The binder covers a surface of a Halobacterial output domain-containing protein, from Halobacteria, that includes the helical N-terminal region, a neighbouring acidic patch, and a turn between two strands bordered by nonpolar side chains. The binder is a nanobody (VHH) of 118 residues. All structures and binding effects described here are computed, and none has been measured.

Target sequence: MNSQELASPTLTVVELIAEKEKVDPVELQPPLHSVVDTEALDRMIESMSGDGRVEFQYCDYQVTVFGSGEVKIARITNNQSSSLVG

Starting binder sequence: QVQLQESGGGLVQAGGSLRLSCAGSGRTSSIAVMAWFRQAPGKEREFVSSIYSYNDKTVYRDSVKGRFTIARDNAANAVYLQMNSLKPEDTAVYYCAARLLGGFKPYWGQGTQVTVSS

A model of the two together, with the target as the first chain:
């Protein structure tokens, strides 16, 4: 029985980014599991206190996962600087 | 923050039907999935059915396929479980659950009792 689908932090990260990118979660590239061990990450997050947090970058987003059960994302903006071509 | 309220439980004869409702209130605009679970006395809570808001995909426990139908009401942030051809083994407290987009800890309702007599 798949009751764990309700409590998967890494699935929640993928769903949130997919919503922002307006794609189905299964179409998000690269898949999160191809760049991190999602089972290990879920296990670590589930063991955190409510005050804990994990931060990482994925799909051009800064991702923050809180032990309280919330996921926040912010799109990473390119740093713009004047370039001197010399 | 979401509050869930189930309704529609009751006593019914085997072969009968019931329709459960679960209404959400609070920050319901971001619900990603709503689901039904059930728990019979002395047993662990078990999954019954779920529906995803972004593609309306439905999932059913094998033992209820073809008898139960889950449906979502877009306007009300509510979910319904139509239960047909009820059997005594369907007797349980039925719980509504929801998970928000951007959250991974589910919200639970208080439960509604369903009793199927032979």
């Amino acid at each position: 029985m798949n009751s764990q689908e309700l409590a998967s932090p890494t699935l929640t990260v993928v769903e949130l980014i997919a919503e922002k990118e307006k794609v189905d979660p299964v179409e998000l590239q690269p898949p999160l599991h191809s760049v991190v061990d999602t089972e290990a990450l879920d296990r670590m997050i589930e063991s955190m206190s409510g005050d804990g947090r994990v931060e990482f970058q994925y799909c051009d987003y800064q991702v923050t996962v809180f032990g309280s059960g919330e996921v926040k994302i912010a799109r990473i903006t390119n740093n713009q600087s004047s370039s001197l071509v010399g | 923050q979401v509050q869930l309220q189930e309704s529609g439980g009751g006593l019914v004869q085997a072969g009968g039907s019931l329709r459960l409702s679960c209404a959400g209130s609070g920050r319901t605009s971001s619900i990603a999935v709503m689901a039904w679970f059930r728990q019979a006395p002395g047993k662990e809570r078990e999954f019954v059915s779920s529906i995803y808001s972004y593609n309306d995909k439905t999932v059913y426990r094998d033992s209820v396929k073809g008898r139960f139908t889950i449906a979502r009401d877009n306007a009300a942030n509510a979910v319904y479980l139509q239960m047909n051809s009820l059997k005594p083994e369907d007797t349980a407290v039925y719980y509504c659950a929801a998970r928000l987009l951007g959250g991974f800890k589910p919200y639970w309702g208080q439960g509604t009792q369903v009793t199927v007599s032979s």

Residues are numbered sequentially along each chain, not by an antibody scheme. All mutations are in the binder, and each variant is compared with its parent, the best design at that point.

## Variant 1: p.Arg99Glu

With p.Arg99Glu in CDR3, predicted binding drops. The parent's Arg99 forms a salt bridge with target Glu15, lies against target Leu6 and hydrogen-bonds to its backbone. The variant cannot be placed reliably, plausibly because glutamate turns an attractive charge pair into a repulsive one. Arg99 is retained.

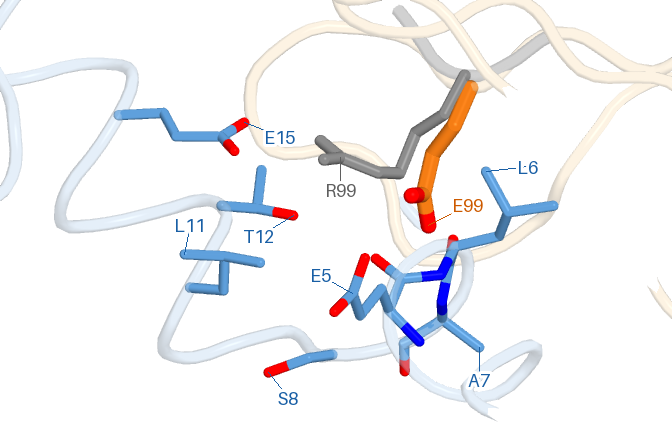
p.Arg99Glu overlaid on the parent's pose near target Leu6 and Glu15, with the old side chain gray, the new one orange and target residues blue. Throughout, dashed lines are the polar contacts of just the one model drawn; the description keeps to bonds found in a majority of the models.

## Variant 2: p.Leu101Met and p.Phe104Asn

With these CDR3 mutations, the binder's predicted hold is weaker. In the parent, Leu101 rests against target Glu15, Leu16 and Glu19, while Phe104 occupies a nonpolar pocket formed by target Pro9, Ile45, Val65, Gly69 and Val71. No dependable complex emerges. A small, polar asparagine probably suits that pocket poorly, but the two effects are not separated, and neither mutation is kept.

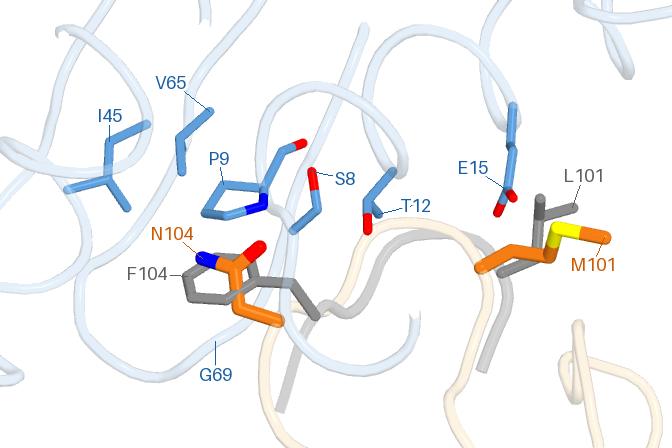
p.Leu101Met and p.Phe104Asn overlaid on the parent's pose, with target Pro9, Glu15, Ile45 and Val65.

## Variant 3: p.Phe104His

The p.Phe104His variant's engagement with the target likely fades, and its position is uncertain. Histidine keeps an aromatic ring but is smaller and more polar than phenylalanine, which suggests that the pocket needs ample nonpolar surface. Phe104 stays in the binder.

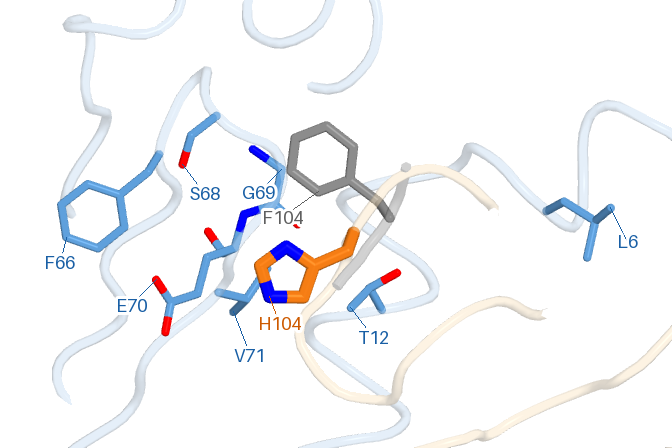
p.Phe104His superimposed on the parent's pose, near target Thr12, Gly69 and Val71.

## Variant 4: p.Tyr54Trp and p.Arg99His

This pair is predicted to destabilize binding. The parent's Tyr54, in CDR2, contacts target Pro25, and tryptophan enlarges that ring. Histidine at binder position 99 is shorter than arginine and mostly neutral, so it probably cannot maintain the salt bridge to target Glu15. The variant has no well-defined binding mode. Either mutation could be responsible, and both are discarded.

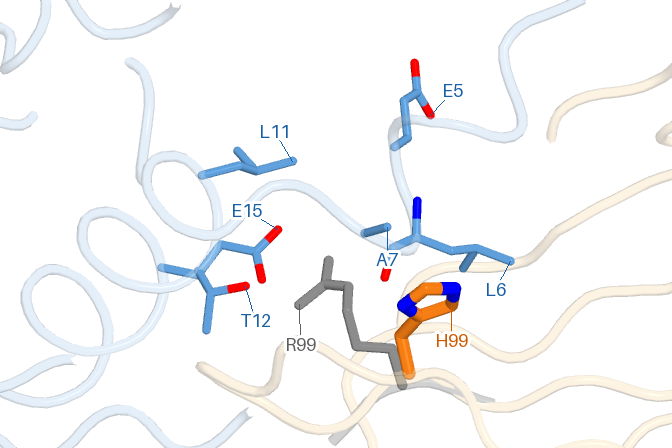
p.Arg99His overlaid on the parent's pose, with target Leu6, Thr12 and Glu15.

## Variant 5: p.Tyr52Ser and p.Pro106Tyr

Given these mutations, computed binding falls. The parent's Tyr52 in CDR2 only grazes target Glu15, whereas Pro106 in CDR3 sits against target Leu6. Serine removes an aromatic ring, and tyrosine replaces a compact, backbone-restraining residue with a bulky one. Either might explain why the variant docks unreliably, and the parent stands.

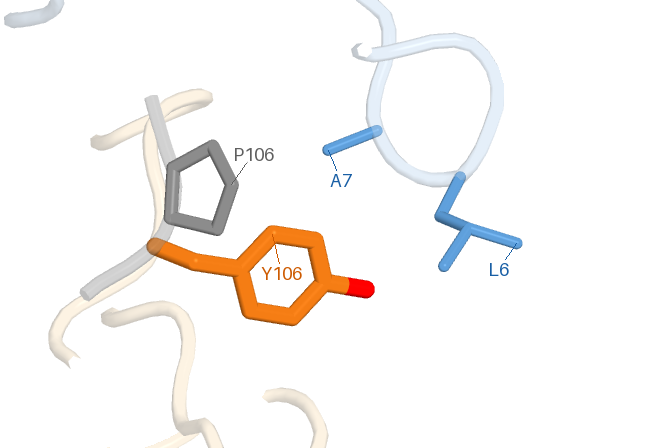
p.Pro106Tyr beside target Leu6 and Ala7.

## Variant 6: p.Gly103Thr

In the p.Gly103Thr variant, the binder's modelled hold is stronger. This CDR3 position keeps its backbone hydrogen bond to target Thr12, and neighbouring binder Phe104 gains contact with target Ala7. Threonine adds no contact of its own, so the benefit may come from its branched side chain limiting the loop's flexibility. This variant becomes the parent.

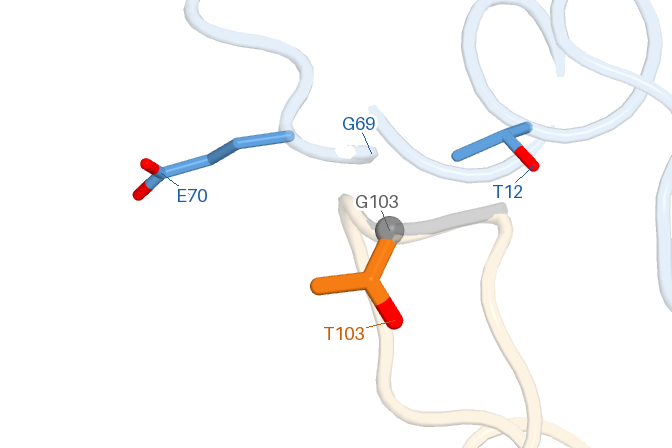
p.Gly103Thr with target Thr12, Gly69 and Glu70.

## Variant 7: p.Ser50Ala and p.Phe104Pro

This variant's engagement likely fades sharply. The parent's Ser50, in CDR2, has no persistent target contact, while Phe104 fills the pocket and shares a backbone hydrogen bond with target Gly69. Proline lacks both the aromatic ring and the amide hydrogen, making it the likelier, though unproven, reason that no credible complex forms. Neither mutation is carried forward.

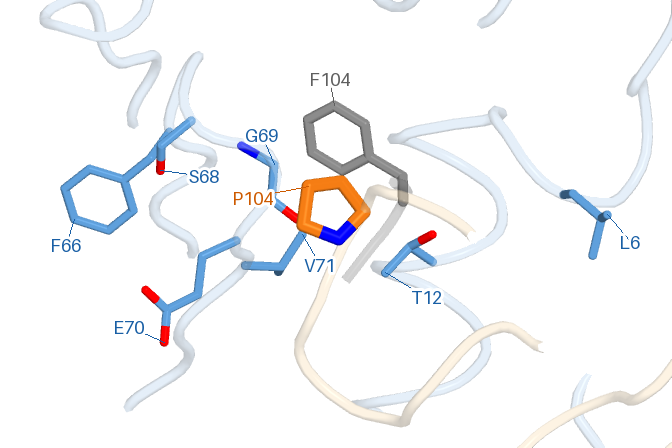
p.Phe104Pro laid onto the parent's pose, near target Phe66, Gly69 and Val71.

## Variant 8: p.Lys105Pro

The computed verdict on p.Lys105Pro, in CDR3, is strongly destabilizing for binding. The parent's Lys105 lies along target Ser68 and Gly69, in the turn between the strands, and the variant finds no convincing position. Proline may impose a backbone shape that this particular version of the loop accommodates poorly. The parent is unchanged.

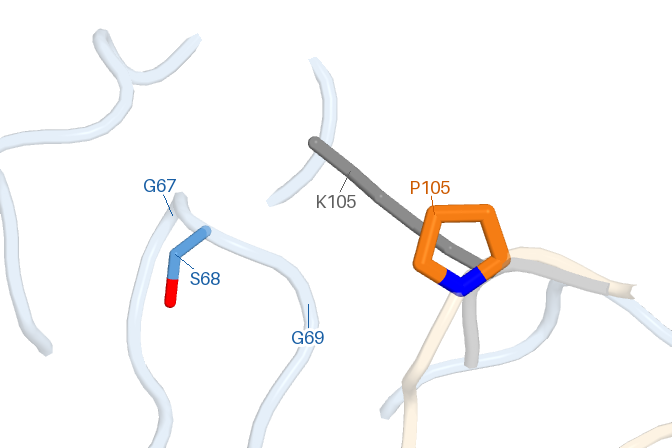
p.Lys105Pro overlaid on the parent's pose beside target Gly67, Ser68 and Gly69.

## Variant 9: p.Phe104Tyr

With p.Phe104Tyr, predicted binding stays about level. The ring remains in the pocket, and the backbone bond to target Gly69 persists. Tyrosine adds a hydrogen bond to the backbone of target Phe66 but gives up contact with target Ala7 and Val71. These changes may offset each other, and the parent keeps Phe104.

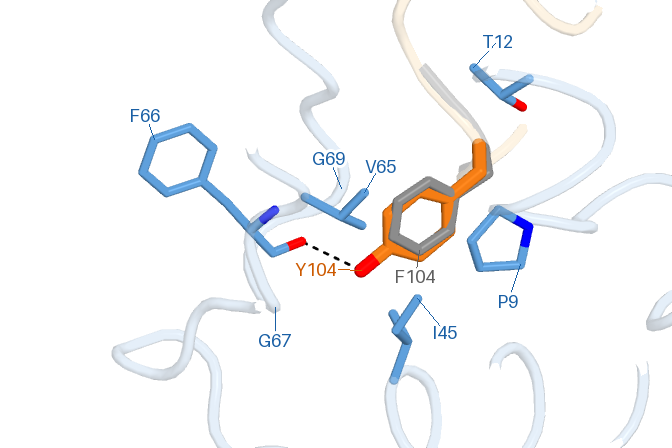
p.Phe104Tyr among target Pro9, Ile45, Val65 and Phe66.

## Variant 10: p.Ala32Ser and p.Phe104Tyr

With this pair, the binder's predicted hold is stronger. In CDR1, Ala32 only brushes target Glu15, whereas serine hydrogen-bonds to it, a hydroxyl being a good partner for a carboxylate. Binder Tyr104 again bonds to the backbone of target Phe66 and now also contacts target Thr12. Elsewhere, binder Tyr52 and Trp108 gain contact with target Met1 and Leu6, respectively, while binder Thr103 loses its backbone bond to target Thr12.

Because p.Phe104Tyr alone is about neutral in the same parent, the gain appears to come from the serine, at least alongside the tyrosine. Both mutations are carried forward.

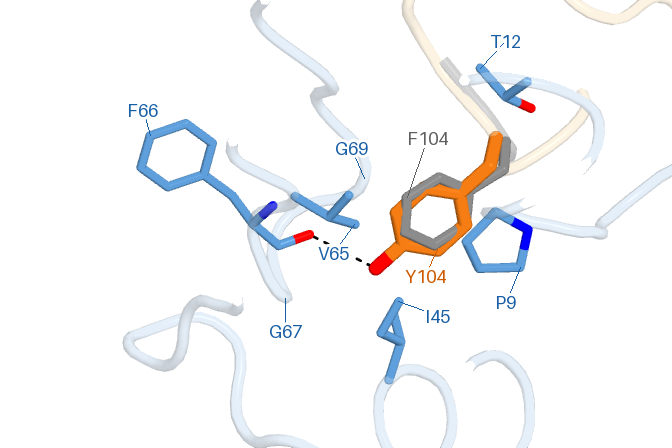
p.Phe104Tyr with target Pro9, Thr12, Ile45, Val65 and Phe66.

## Variant 11: p.Pro106Ala

Engagement likely weakens with p.Pro106Ala. The parent's proline touches target Leu6 and Ala7, but alanine reaches only Leu6. Adjacent binder Lys105 also loses a hydrogen bond to the backbone of target Gly67, suggesting that the proline ring both supplies contact surface and positions its neighbour. Pro106 is retained.

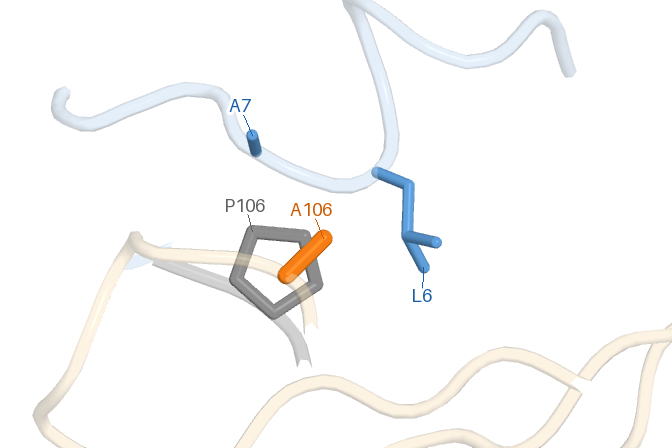
p.Pro106Ala next to target Leu6 and Ala7.

## Variant 12: p.Thr103Tyr and p.Lys105Pro

Together these mutations are predicted to stabilize binding. The parent's Thr103 only skims target Thr12 and Gly69, whereas tyrosine lies against Gly69, where the absence of a side chain can let a ring approach closely. Binder Pro105 also contacts Gly69, but loses lysine's contact with target Ser68 and its bond to the backbone of target Gly67. Binder Tyr104 now bonds to that backbone instead, and binder Tyr54 loses contact with target Asp24.

The contrast with variant 8 indicates that the effect of this proline depends on context. The binder now also carries Ser32, Tyr103 and Tyr104, and no variant isolates which of them accommodates it. This design becomes the parent.

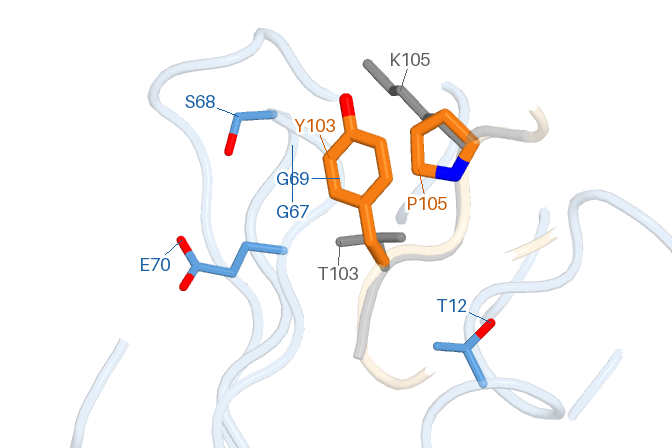
p.Thr103Tyr and p.Lys105Pro along target Gly67, Ser68, Gly69 and Glu70.

## Variant 13: p.Ser50Glu and p.Tyr103Asp

Given these mutations, modelled binding drops steeply. In the parent, Ser50 has marginal contact with target Met1, and Tyr103 covers target Gly69. The variant, which cannot be docked with confidence, loses that ring and brings added negative charge to an acidic target. Repulsion, perhaps from target Glu70, is plausible, but neither mutation is tested alone. Both are dropped.

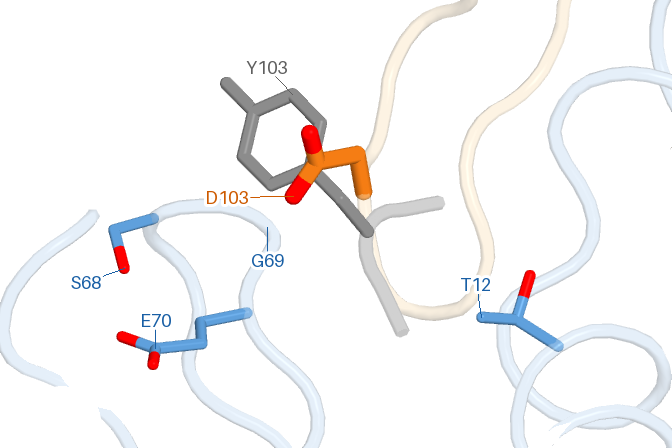
p.Tyr103Asp superimposed on the parent's pose, near target Gly69 and Glu70.

## Variant 14: p.Leu100Lys

In the p.Leu100Lys variant, the predicted hold is essentially unchanged. Both leucine and lysine at this CDR3 position make only glancing contact with target Thr12, which may be why a charge is tolerated. Binder Tyr54 regains contact with target Asp24 without evident benefit, and the parent keeps Leu100.

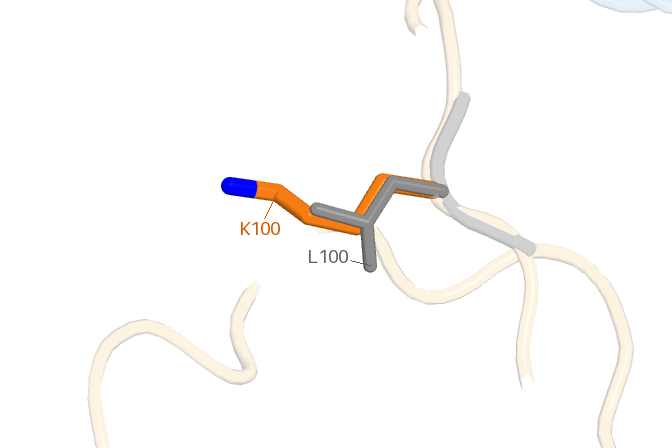
p.Leu100Lys, with no target residue close enough to be drawn.

## Variant 15: p.Asn55Ile and p.Gly102Tyr

This variant's engagement likely falls away markedly. The parent's Asn55, in CDR2, scarcely reaches target Asp24, while Gly102 in CDR3 makes a backbone-to-backbone hydrogen bond with target Val71. No reliable complex is obtained. A large side chain may obstruct this close approach of the two backbones, although the isoleucine could contribute. Neither mutation is kept.

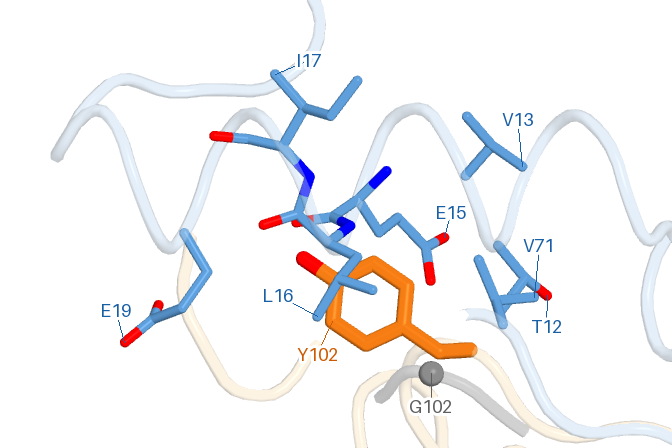
p.Gly102Tyr overlaid on the parent's pose, among target Thr12, Leu16 and Val71.

## Variant 16: p.Tyr103Phe

The computed verdict on p.Tyr103Phe is roughly neutral. Phenylalanine rests on target Gly69 as tyrosine does, and binder Tyr54 again touches target Asp24. The contact with Gly69 therefore seems to depend on the ring, with little need for the hydroxyl. The parent retains Tyr103.

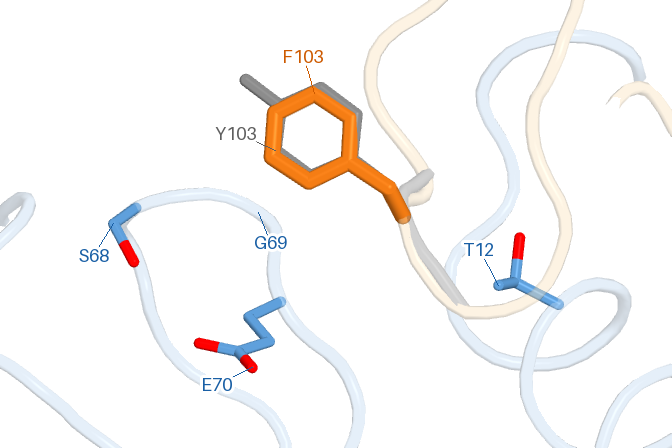
p.Tyr103Phe beside target Ser68, Gly69 and Glu70.

## Variant 17: p.Arg99Tyr

With p.Arg99Tyr, predicted binding drops sharply. In this parent, Arg99 hydrogen-bonds to the backbones of target Glu5 and Leu6, lies against Leu6 and pairs with target Glu15. The variant's placement is unresolved. Tyrosine supplies bulk, but probably cannot replace a positive group that donates hydrogen bonds in several directions. Arg99 stays.

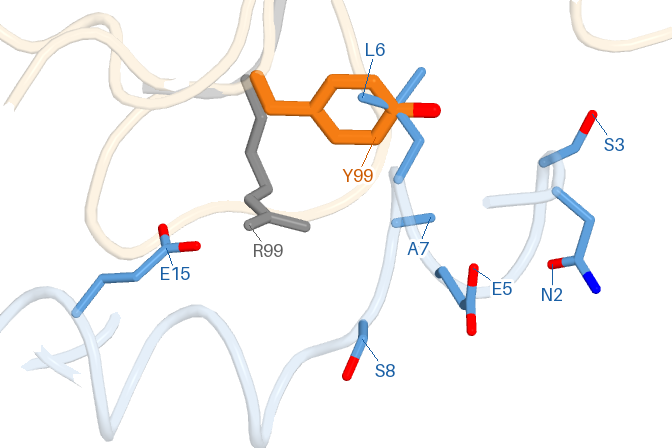
p.Arg99Tyr laid onto the parent's pose, with target Glu5, Leu6 and Glu15.

## Variant 18: p.Tyr104Met and p.Pro106Ile

With this pair, the modelled hold is much weaker. Binder Met104 keeps the pocket contacts and the backbone bond to target Gly69, but lacks tyrosine's bonds to the backbones of target Phe66 and Gly67. Binder Ile106 still contacts target Leu6 and Ala7 and adds Ser3. Elsewhere in the binder, Arg99 loses its bond to target Glu5, Trp108 shifts from target Leu6 to Ser3, and Tyr54 gains target Asp24.

Lost hydrogen bonds and a more flexible loop may outweigh the preserved packing, though each mutation's share is unknown. Both are discarded.

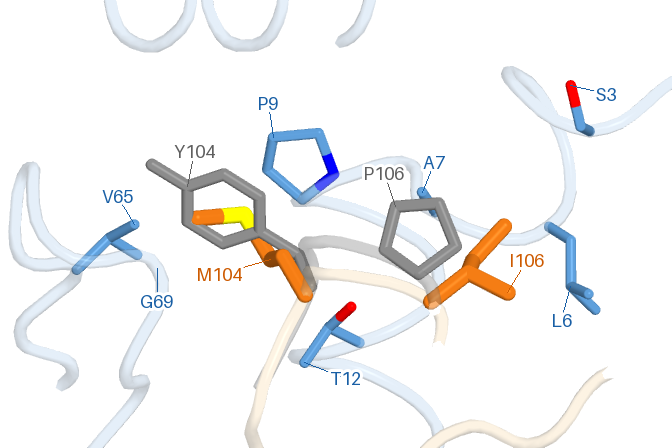
p.Tyr104Met and p.Pro106Ile with target Ser3, Leu6, Pro9 and Val65.

## Variant 19: p.Gly102Phe

The p.Gly102Phe variant's engagement likely fades severely. The parent's glycine bonds to the backbone of target Val71, whereas the variant has no trustworthy bound position. This single mutation supports the inference from variant 15 that an aromatic side chain does not fit here, through crowding or loss of a conformation that glycine permits. Gly102 is retained.

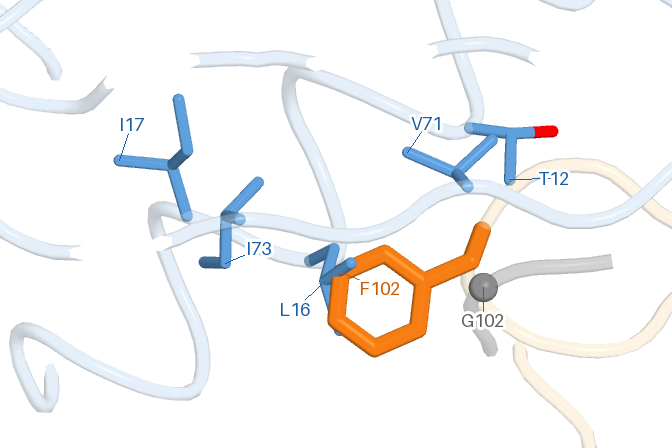
p.Gly102Phe overlaid on the parent's pose, near target Leu16, Ile17, Val71 and Ile73.

## Final design

The best design is variant 12, which is predicted to bind far better than the starting nanobody and has a confidently modelled interface. Relative to the start, it carries p.Ala32Ser, p.Gly103Tyr, p.Phe104Tyr and p.Lys105Pro.

Final binder sequence: QVQLQESGGGLVQAGGSLRLSCAGSGRTSSISVMAWFRQAPGKEREFVSSIYSYNDKTVYRDSVKGRFTIARDNAANAVYLQMNSLKPEDTAVYYCAARLLGYYPPYWGQGTQVTVSS

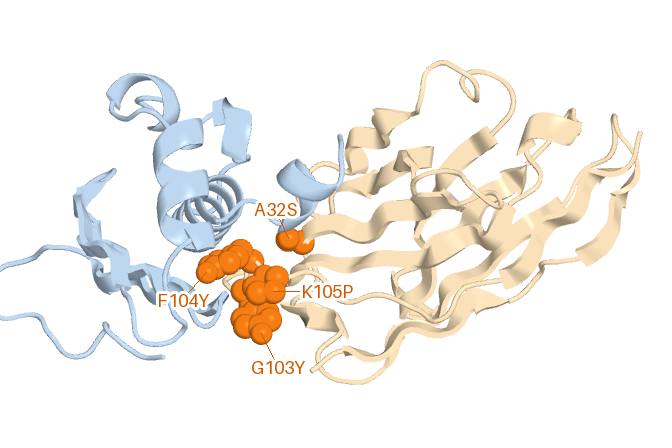
The whole final complex, with the target pale blue, the binder pale orange and the side chains that differ from the start as orange spheres.

## What the target wants from a binder

The predictions favor an interface carried by CDR3. Binder position 99 calls for arginine, linking target Glu15 to the backbone of target Glu5 and Leu6, and a serine at binder position 32 gives Glu15 another partner. Position 102 favors glycine against the backbone of target Val71. Position 104 favors phenylalanine or tyrosine in the pocket around target Pro9, Ile45 and Val65, with tyrosine also bonding to the nearby backbone.

Either of those rings serves at binder position 103, over target Gly69. Proline is favored at 106, against target Leu6 and Ala7, but at 105 it succeeds only in a binder that also has Ser32, Tyr104 and an aromatic residue at 103. Position 100 accepts leucine or lysine. Binder Leu101 and Tyr54, with framework Phe37, Phe47 and Trp108, provide further packing whose individual importance is untested.

The predictions disfavor replacing binder Arg99 or Pro106, placing a bulky ring at 102, and putting histidine at 104. Asparagine, proline or methionine at 104, and acidic residues at 50 and 103, also appear best avoided, although that evidence comes only from paired mutations.